Researcher: The starting design is a 92-residue minibinder against a barstar (barnase inhibitor) domain-containing protein from Pseudomonadota.

Target: MNRFSVDGKALGDWAKFHDYFAGEFGFPGYYGRNMDAWNDCMSDYCYEHGIVSLRIDDAGALKERNPEIFAALVECSAFINWRATKEGGDPLIVLSYWA

Starting design: SSMTKEEAVKELKKIIKEVEKEDIDEKTKELLIEMFEHLAKKIKGPIDPGRKERILRLAKKAIKFIEENLPPEAAQSLKDQISKIIEMVENQ

The predicted pose of the binder on its target:
């Protein structure tokens, strides 16, 4: 299991959100910086490297500053897990937070 | 379909060499090559429905990049080659 943590305040706008994930997970140069691209690139990372555990520190601050980013992260993490498991595969990402 | 996975990967390598010869911005060239390298990597392994969808989305993105950045004749030639690969993937 590959363990990551990020300060929720560091994800507080879309530019920072995409910079973090593209940098930390080595997303390709053609990354489209939208959540459809995030779904595919994060899935590709997990299939290549194994299950990702991501802890969001101070997730309440993220939720307050940008509830759309918080919702997108939670929903898309669940979506790629559902997409991976619906035909018998393994989950890809464990998202942990307190908010 | 007459195209195999191995033939598709060889065709992608040909496309990469064609892109390398184009008189276009070097950064754009690097992005296109990266797309085709990743397409080849994804096609080599087993293609379940989820992987099929990701391959097809990347191929469509590459076509859009080609249309936006290459002269029309070069773009059409590459699009025709990519379309045959897409057809093979859709039949997996």
């Amino acid at each position: 299991m590959n363990r990551f943590s990020v300060d929720g305040k560091a994800l507080g706008d879309w530019a920072k959100f995409h910079d973090y994930f593209a940098g930390e997970f080595g997303f390709p140069g053609y990354y489209g910086r939208n959540m459809d691209a995030w779904n595919d690139c994060m899935s590709d990372y997990c299939y290549e490297h194994g299950i990702v555990s991501l802890r969001i520190d101070d997730a309440g601050a993220l939720k307050e500053r940008n509830p759309e980013i918080f919702a997108a992260l939670v929903e898309c993490s669940a979506f790629i897990n559902w997409r991976a498991t619906k035909e018998g595969g393994d989950p890809l990402i464990v998202l942990s937070y307190w908010a | 379909s007459s195209m195999t996975k191995e033939e598709a990967v060889k065709e992608l390598k040909k496309i990469i060499k064609e892109v390398e010869k184009e008189d276009i911005d070097e950064k754009t060239k690097e992005l296109l090559i990266e797309m085709f390298e990743h397409l080849a990597k994804k096609i080599k392994g087993p293609i379940d429905p989820g992987r099929k969808e990701r391959i097809l989305r990347l191929a469509k993105k590459a076509i859009k990049f080609i249309e936006e950045n290459l002269p029309p004749e070069a773009a059409q030639s590459l699009k025709d080659q990519i379309s045959k690969i897409i057809e093979m993937v859709e039949n997996q």

How does it sit?

Modeller: Every structure and binding effect here is computed, and nothing is measured. The binder presents helices 2 and 3. Its E34, M35, H38, L58 and K61 surround target Y30, and its L31 rests on target G29. Binder K41 forms a salt bridge with target E48, K42 and R54 with target D44, and R57 with target D40. Each mutant is compared with the template, the best design so far.

Researcher: What do R57→Q and K61→M do?

Modeller: They are expected to reduce affinity sharply. Binder R57 pairs with target D40, and K61 lies against target Y30. The mutant has no reliable placement. Losing the salt bridge is a plausible cause, but the two effects can't be separated.

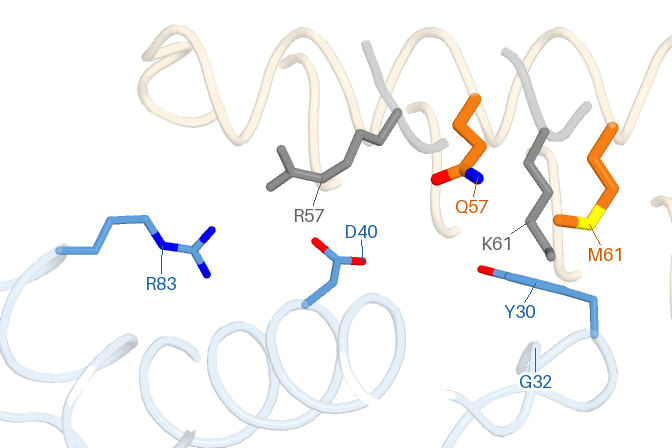
R57→Q and K61→M near target Y30, D40 and R83, with old side chains gray, new ones orange and target residues blue. Each close-up shows one of several predicted models, with close polar atoms joined by dashes; a bond that most other predictions lack is treated as absent in the text.

Researcher: And K10→A with G50→S?

Modeller: This pair is predicted to stabilize the complex, and both enter the template. Binder position 10, in helix 1, stays off the interface, while S50 grazes target R83, which glycine doesn't reach. Serine may also steady helix 3, being less flexible.

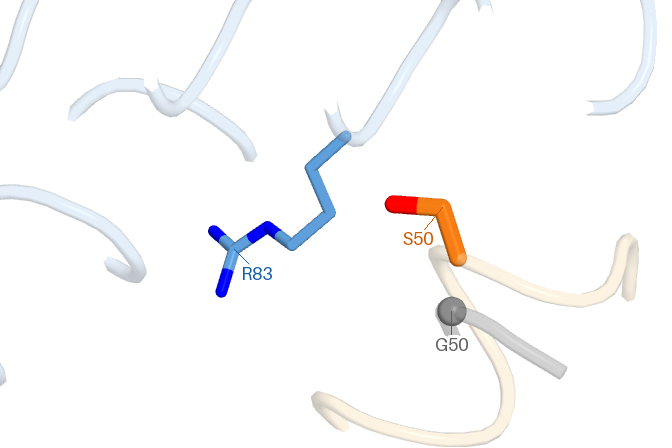
G50→S beside target R83.

Researcher: What about E34→F and L58→A?

Modeller: A large loss of affinity is expected, with no dependable binding mode. Binder E34 lies against target P28 and Y30 and hydrogen-bonds to the backbone of G29, a bond phenylalanine can't make. Alanine also removes most of the side chain that L58 sets against Y30. Either could matter.

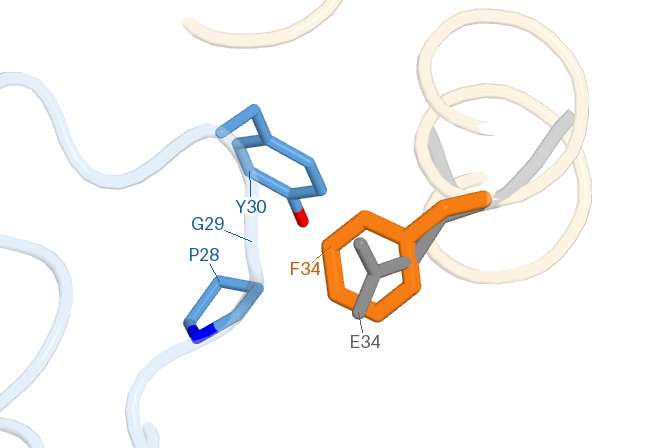
E34→F laid onto the template's pose, with target P28, G29 and Y30.

Researcher: E34→R together with D48→E?

Modeller: They are predicted to destabilize the complex severely, leaving the pose uncertain. Binder D48, in a loop, only brushes target Y47, and glutamate keeps its charge. Suspicion falls more on R34, whose side chain can't accept a hydrogen bond from the target backbone.

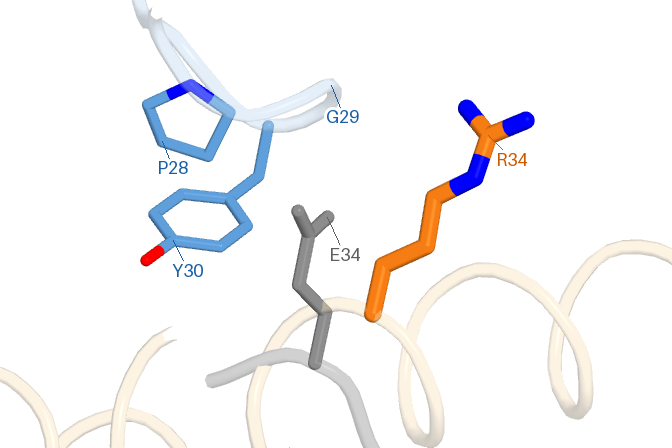
E34→R beside target P28, G29 and Y30.

Researcher: How do L31→Y, K41→R and K61→I fare?

Modeller: Affinity is expected to fall steeply. Binder Y31 reaches target Y30 as well as G29, and binder E53 gains a salt bridge to target R83. However, position 41 loses its light touch on target E48, and position 61 leaves Y30. The gains apparently don't compensate, though no single mutation can be blamed.

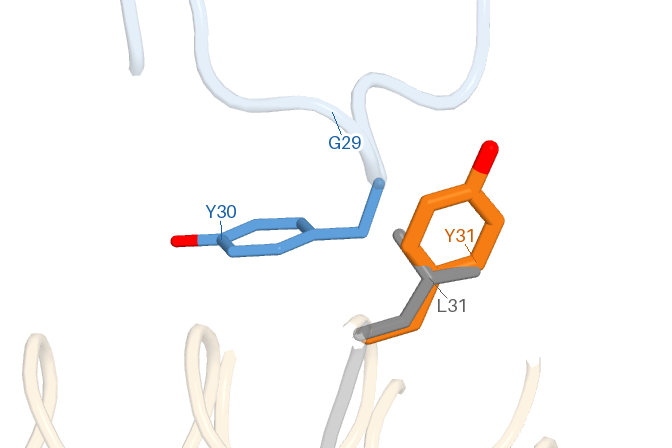
L31→Y beside target G29 and Y30.

Researcher: What happens with H38→D and K61→L?

Modeller: They are expected to enhance affinity, and both are kept. Binder D38 gives up histidine's contact with target P28 but still touches and hydrogen-bonds to Y30, which L61 only skims. A carboxylate is a good acceptor for a tyrosine hydroxyl, which may help. Binder E53 also pairs with target R83, and binder R57 settles against target D40.

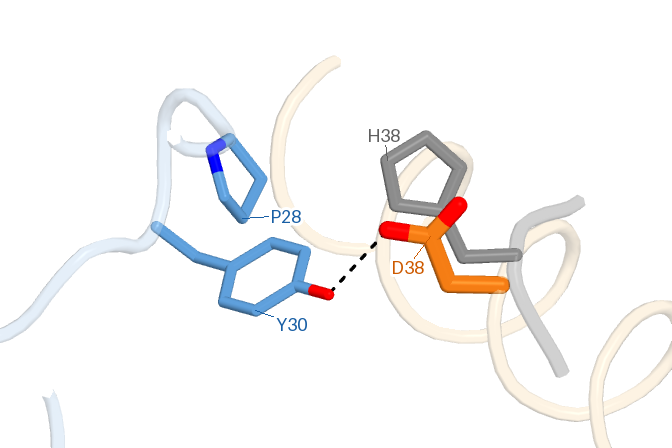
H38→D beside target P28 and Y30.

Researcher: And D48→L with R51→M?

Modeller: The prediction is a more stable complex, so both join the template. Neither old residue has a lasting target contact, nor does M51. Binder L48 now leans on target E87, and binder S50 gains two kinds of hydrogen bond to E87, one involving backbone. Removing a negative charge from the loop may let that glutamate approach.

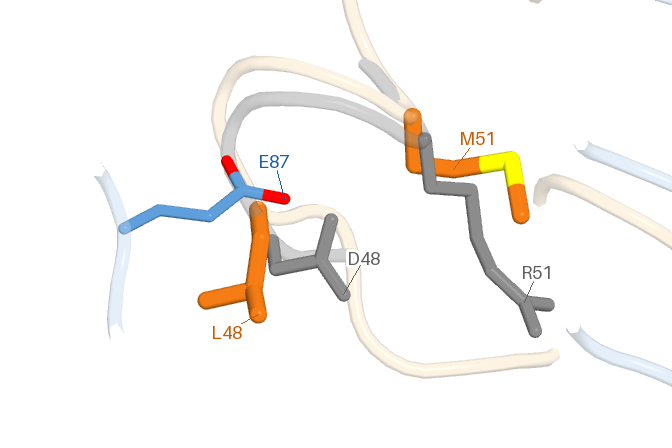
D48→L and R51→M with target E87.

Researcher: What about K42→R and L48→K?

Modeller: They are predicted to destabilize the complex greatly. Binder R42 keeps the salt bridge to target D44, and K48 still touches target E87, adding a hydrogen bond to its backbone. The cost may lie elsewhere: binder E53 loses its bridge to target R83, and binder R54 and R57 stop packing against target S43 and D40, respectively.

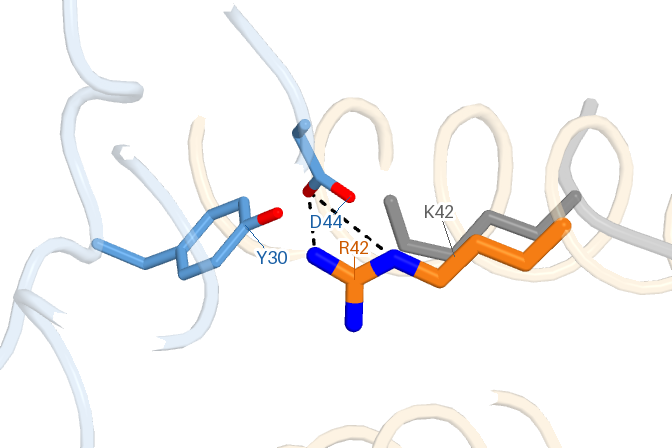
K42→R near target Y30 and D44.

Researcher: S1→G and S83→A?

Modeller: Predicted affinity is essentially unchanged, and the template stays. These binder positions, at the chain's start and in helix 4, don't engage the target before or after.

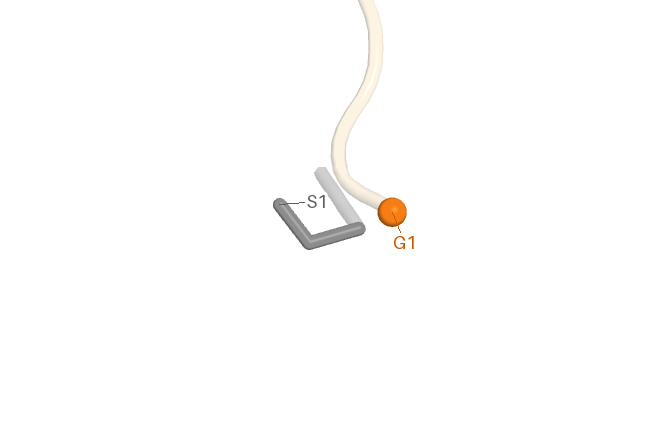
S1→G, with no target residue close enough to draw.

Researcher: How about S50→Y with R54→K?

Modeller: This mutant is expected to reduce affinity substantially. Binder Y50 rests against target Y47 and R83 but forfeits serine's hydrogen bonds to E87, and binder L48 loses E87 too. K54 leaves target Y47 but keeps the D44 salt bridge and hydrogen-bonds to S43. The lost hold on E87 seems the likelier cause.

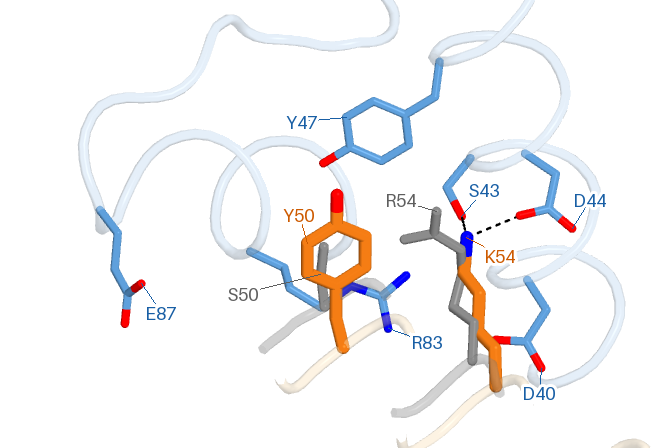
S50→Y and R54→K among target D40, S43, D44, Y47, R83 and E87.

Researcher: What do D38→N, R54→I and R57→E do?

Modeller: Strong destabilization of the complex is predicted. Binder N38 still hydrogen-bonds to target Y30, but I54 can't pair with target D44, and E57 puts a negative charge by target D40, hardly touching it. Binder L48 and S50 also release target E87. New contacts with target Y47 and R83 apparently can't offset those losses.

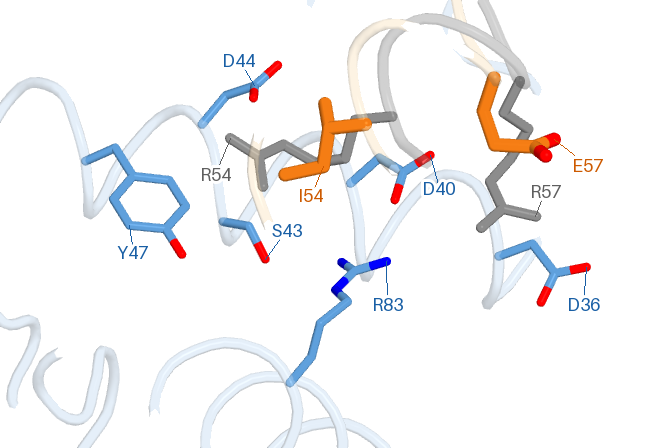
R54→I and R57→E near target D40, S43, D44, Y47 and R83.

Researcher: And E34→F, M35→Q and R54→L?

Modeller: They are expected to reduce affinity drastically, and no trustworthy pose emerges. They remove the binder's hydrogen-bonding partner for target G29, a hydrophobic neighbour of target Y30 and a positive charge facing target D44. Any of these could contribute.

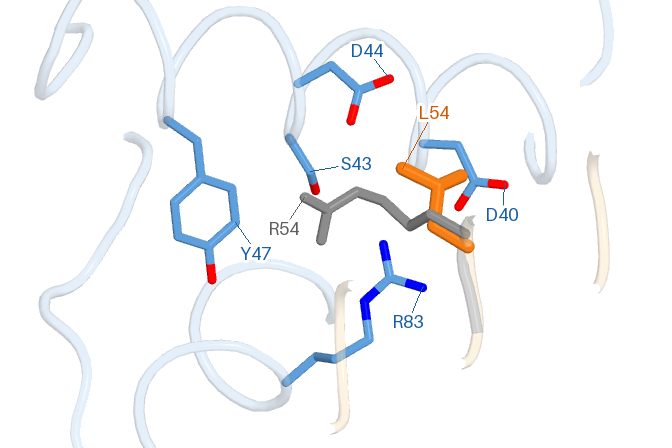
R54→L laid onto the template's pose, with target D40, S43, D44 and Y47.

Researcher: What about S50→G with M51→R?

Modeller: Restoring these starting residues is predicted to destabilize the complex markedly. Binder G50 retains the backbone hydrogen bond to target E87 but loses the other bond and the contact with target R83. Binder L48 also slips off E87. Position 51 makes no stable contact either way, which suggests the serine side chain matters.

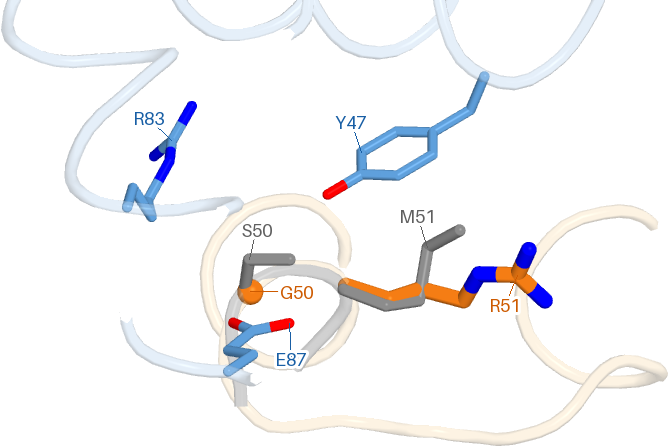
S50→G and M51→R near target Y47, R83 and E87.

Researcher: R57→Y and L58→W?

Modeller: Much lower affinity is expected, and the binder can't be placed with confidence. Tyrosine lacks the charge that pairs R57 with target D40, and tryptophan may be too bulky for leucine's place beside target Y30.

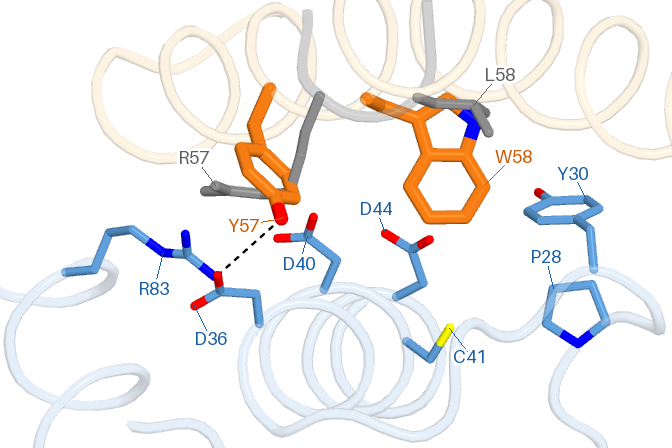
R57→Y and L58→W near target P28, Y30, D40, D44 and R83.

Researcher: How do I66→V and I86→V fare?

Modeller: The complex is predicted to be about as stable as before, so neither is adopted. Each trims a carbon from a binder residue, in helix 3 or 4, that stays clear of the target.

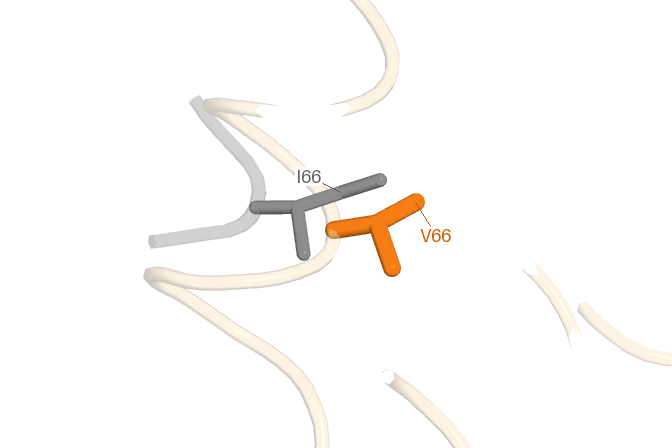
I66→V, with no target residue near enough to show.

Researcher: And R54→H with L61→Y?

Modeller: They are expected to reduce affinity greatly. Binder Y61 touches target Y30, as leucine does in this template. H54, shorter than arginine and mostly neutral, keeps only target D40, losing S43, Y47 and the D44 salt bridge. Binder L48 and E53 also lose their partners, so the damage seems to spread.

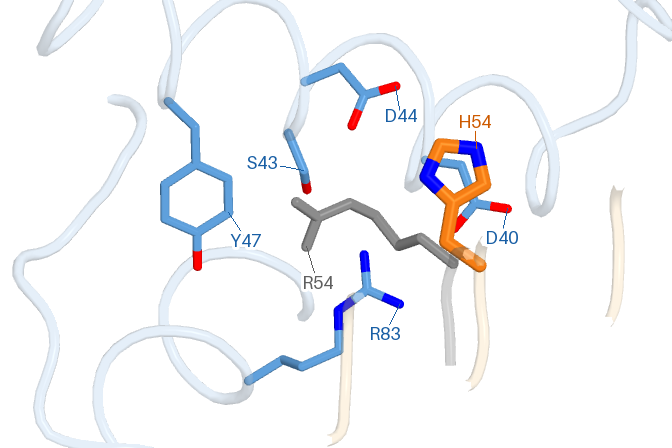
R54→H among target D40, S43, D44, Y47 and R83.

Researcher: What happens with L48→R and R54→Y?

Modeller: A far less stable complex is predicted. Binder R48 keeps contact with target E87 and adds Y47. Y54 lies against target D40 and D44 without a salt bridge, suggesting that covering these acids is no substitute for matching their charge.

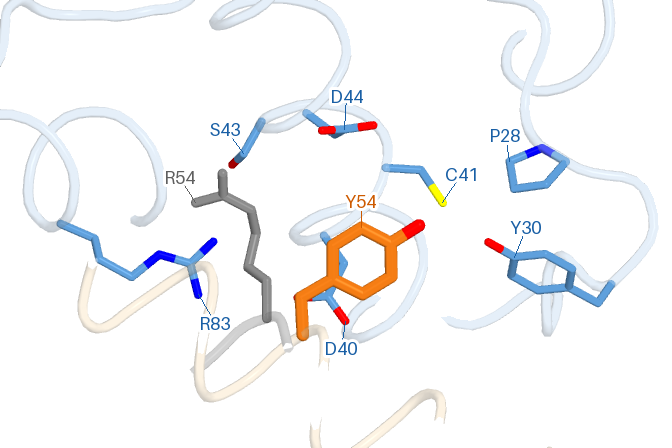
R54→Y near target Y30, D40, S43, D44 and R83.

Researcher: What about K21→A, T28→A and R54→K?

Modeller: They are expected to enhance affinity, and all three enter the template. Binder K54 leaves target Y47 but keeps the D44 salt bridge, rests against D40 and D44, and hydrogen-bonds to S43. Binder positions 21 and 28 stay off the target, though alanine may favor their helices, so lysine can't take sole credit. This also points toward Y50 as the problem in the earlier K54 mutant.

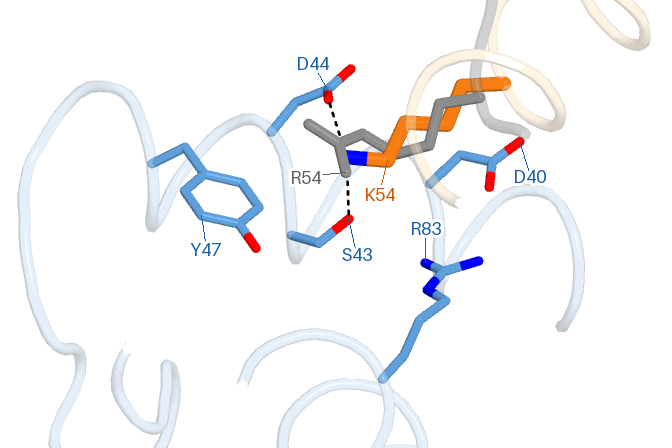
R54→K among target D40, S43, D44, Y47 and R83.

Researcher: And L48→F with R57→P?

Modeller: The pair is predicted to destabilize the complex heavily, with no convincing pose. Proline removes the salt bridge to target D40 and probably distorts binder helix 3. The effect of phenylalanine replacing leucine beside target E87 can't be separated from that.

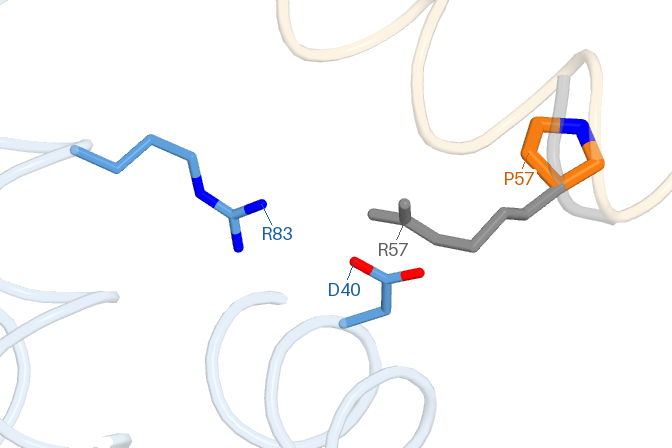
R57→P near target D40 and R83.

Researcher: Which design comes out best overall?

Modeller: The template carrying K10→A, K21→A, T28→A, H38→D, D48→L, G50→S, R51→M, R54→K and K61→L. Its predicted affinity is far above the starting design's, and its interface is modelled with confidence.

Final design: SSMTKEEAVAELKKIIKEVEAEDIDEKAKELLIEMFEDLAKKIKGPILPSMKEKILRLAKLAIKFIEENLPPEAAQSLKDQISKIIEMVENQ

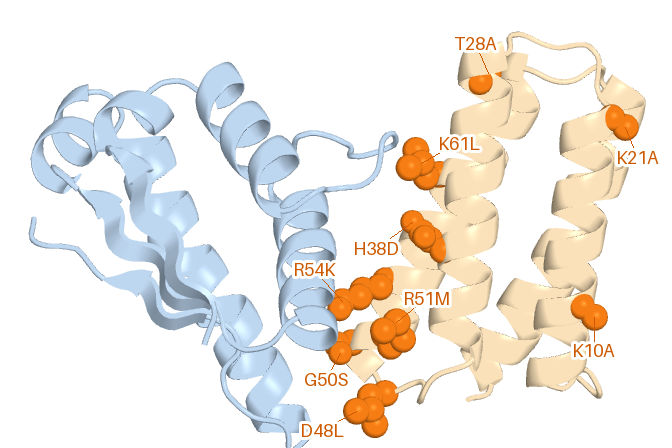
The whole final complex, with the target pale blue, the binder pale orange and side chains that differ from the start as orange spheres.

Researcher: So what does this target want from a binder?

Modeller: The predictions favor holding three patches. Around target P28, G29 and Y30, they favor hydrogen-bond acceptors at binder E34 and D38, surrounded by medium-sized hydrophobic side chains at L31, M35, L58 and L61. Opposite target D40, D44 and E48, they favor positive charge: binder K41, K42 and R57, with lysine or arginine at 54. At target R83 and E87, they favor leucine at binder position 48, a small hydroxyl-bearing serine at 50, and E53 for a salt bridge.

They disfavor replacing binder E34, removing the positive charge at 54 or 57, greatly resizing L58, and exchanging S50 for glycine or a bulky ring. Because the mutations come in combinations, each of these preferences is an inference.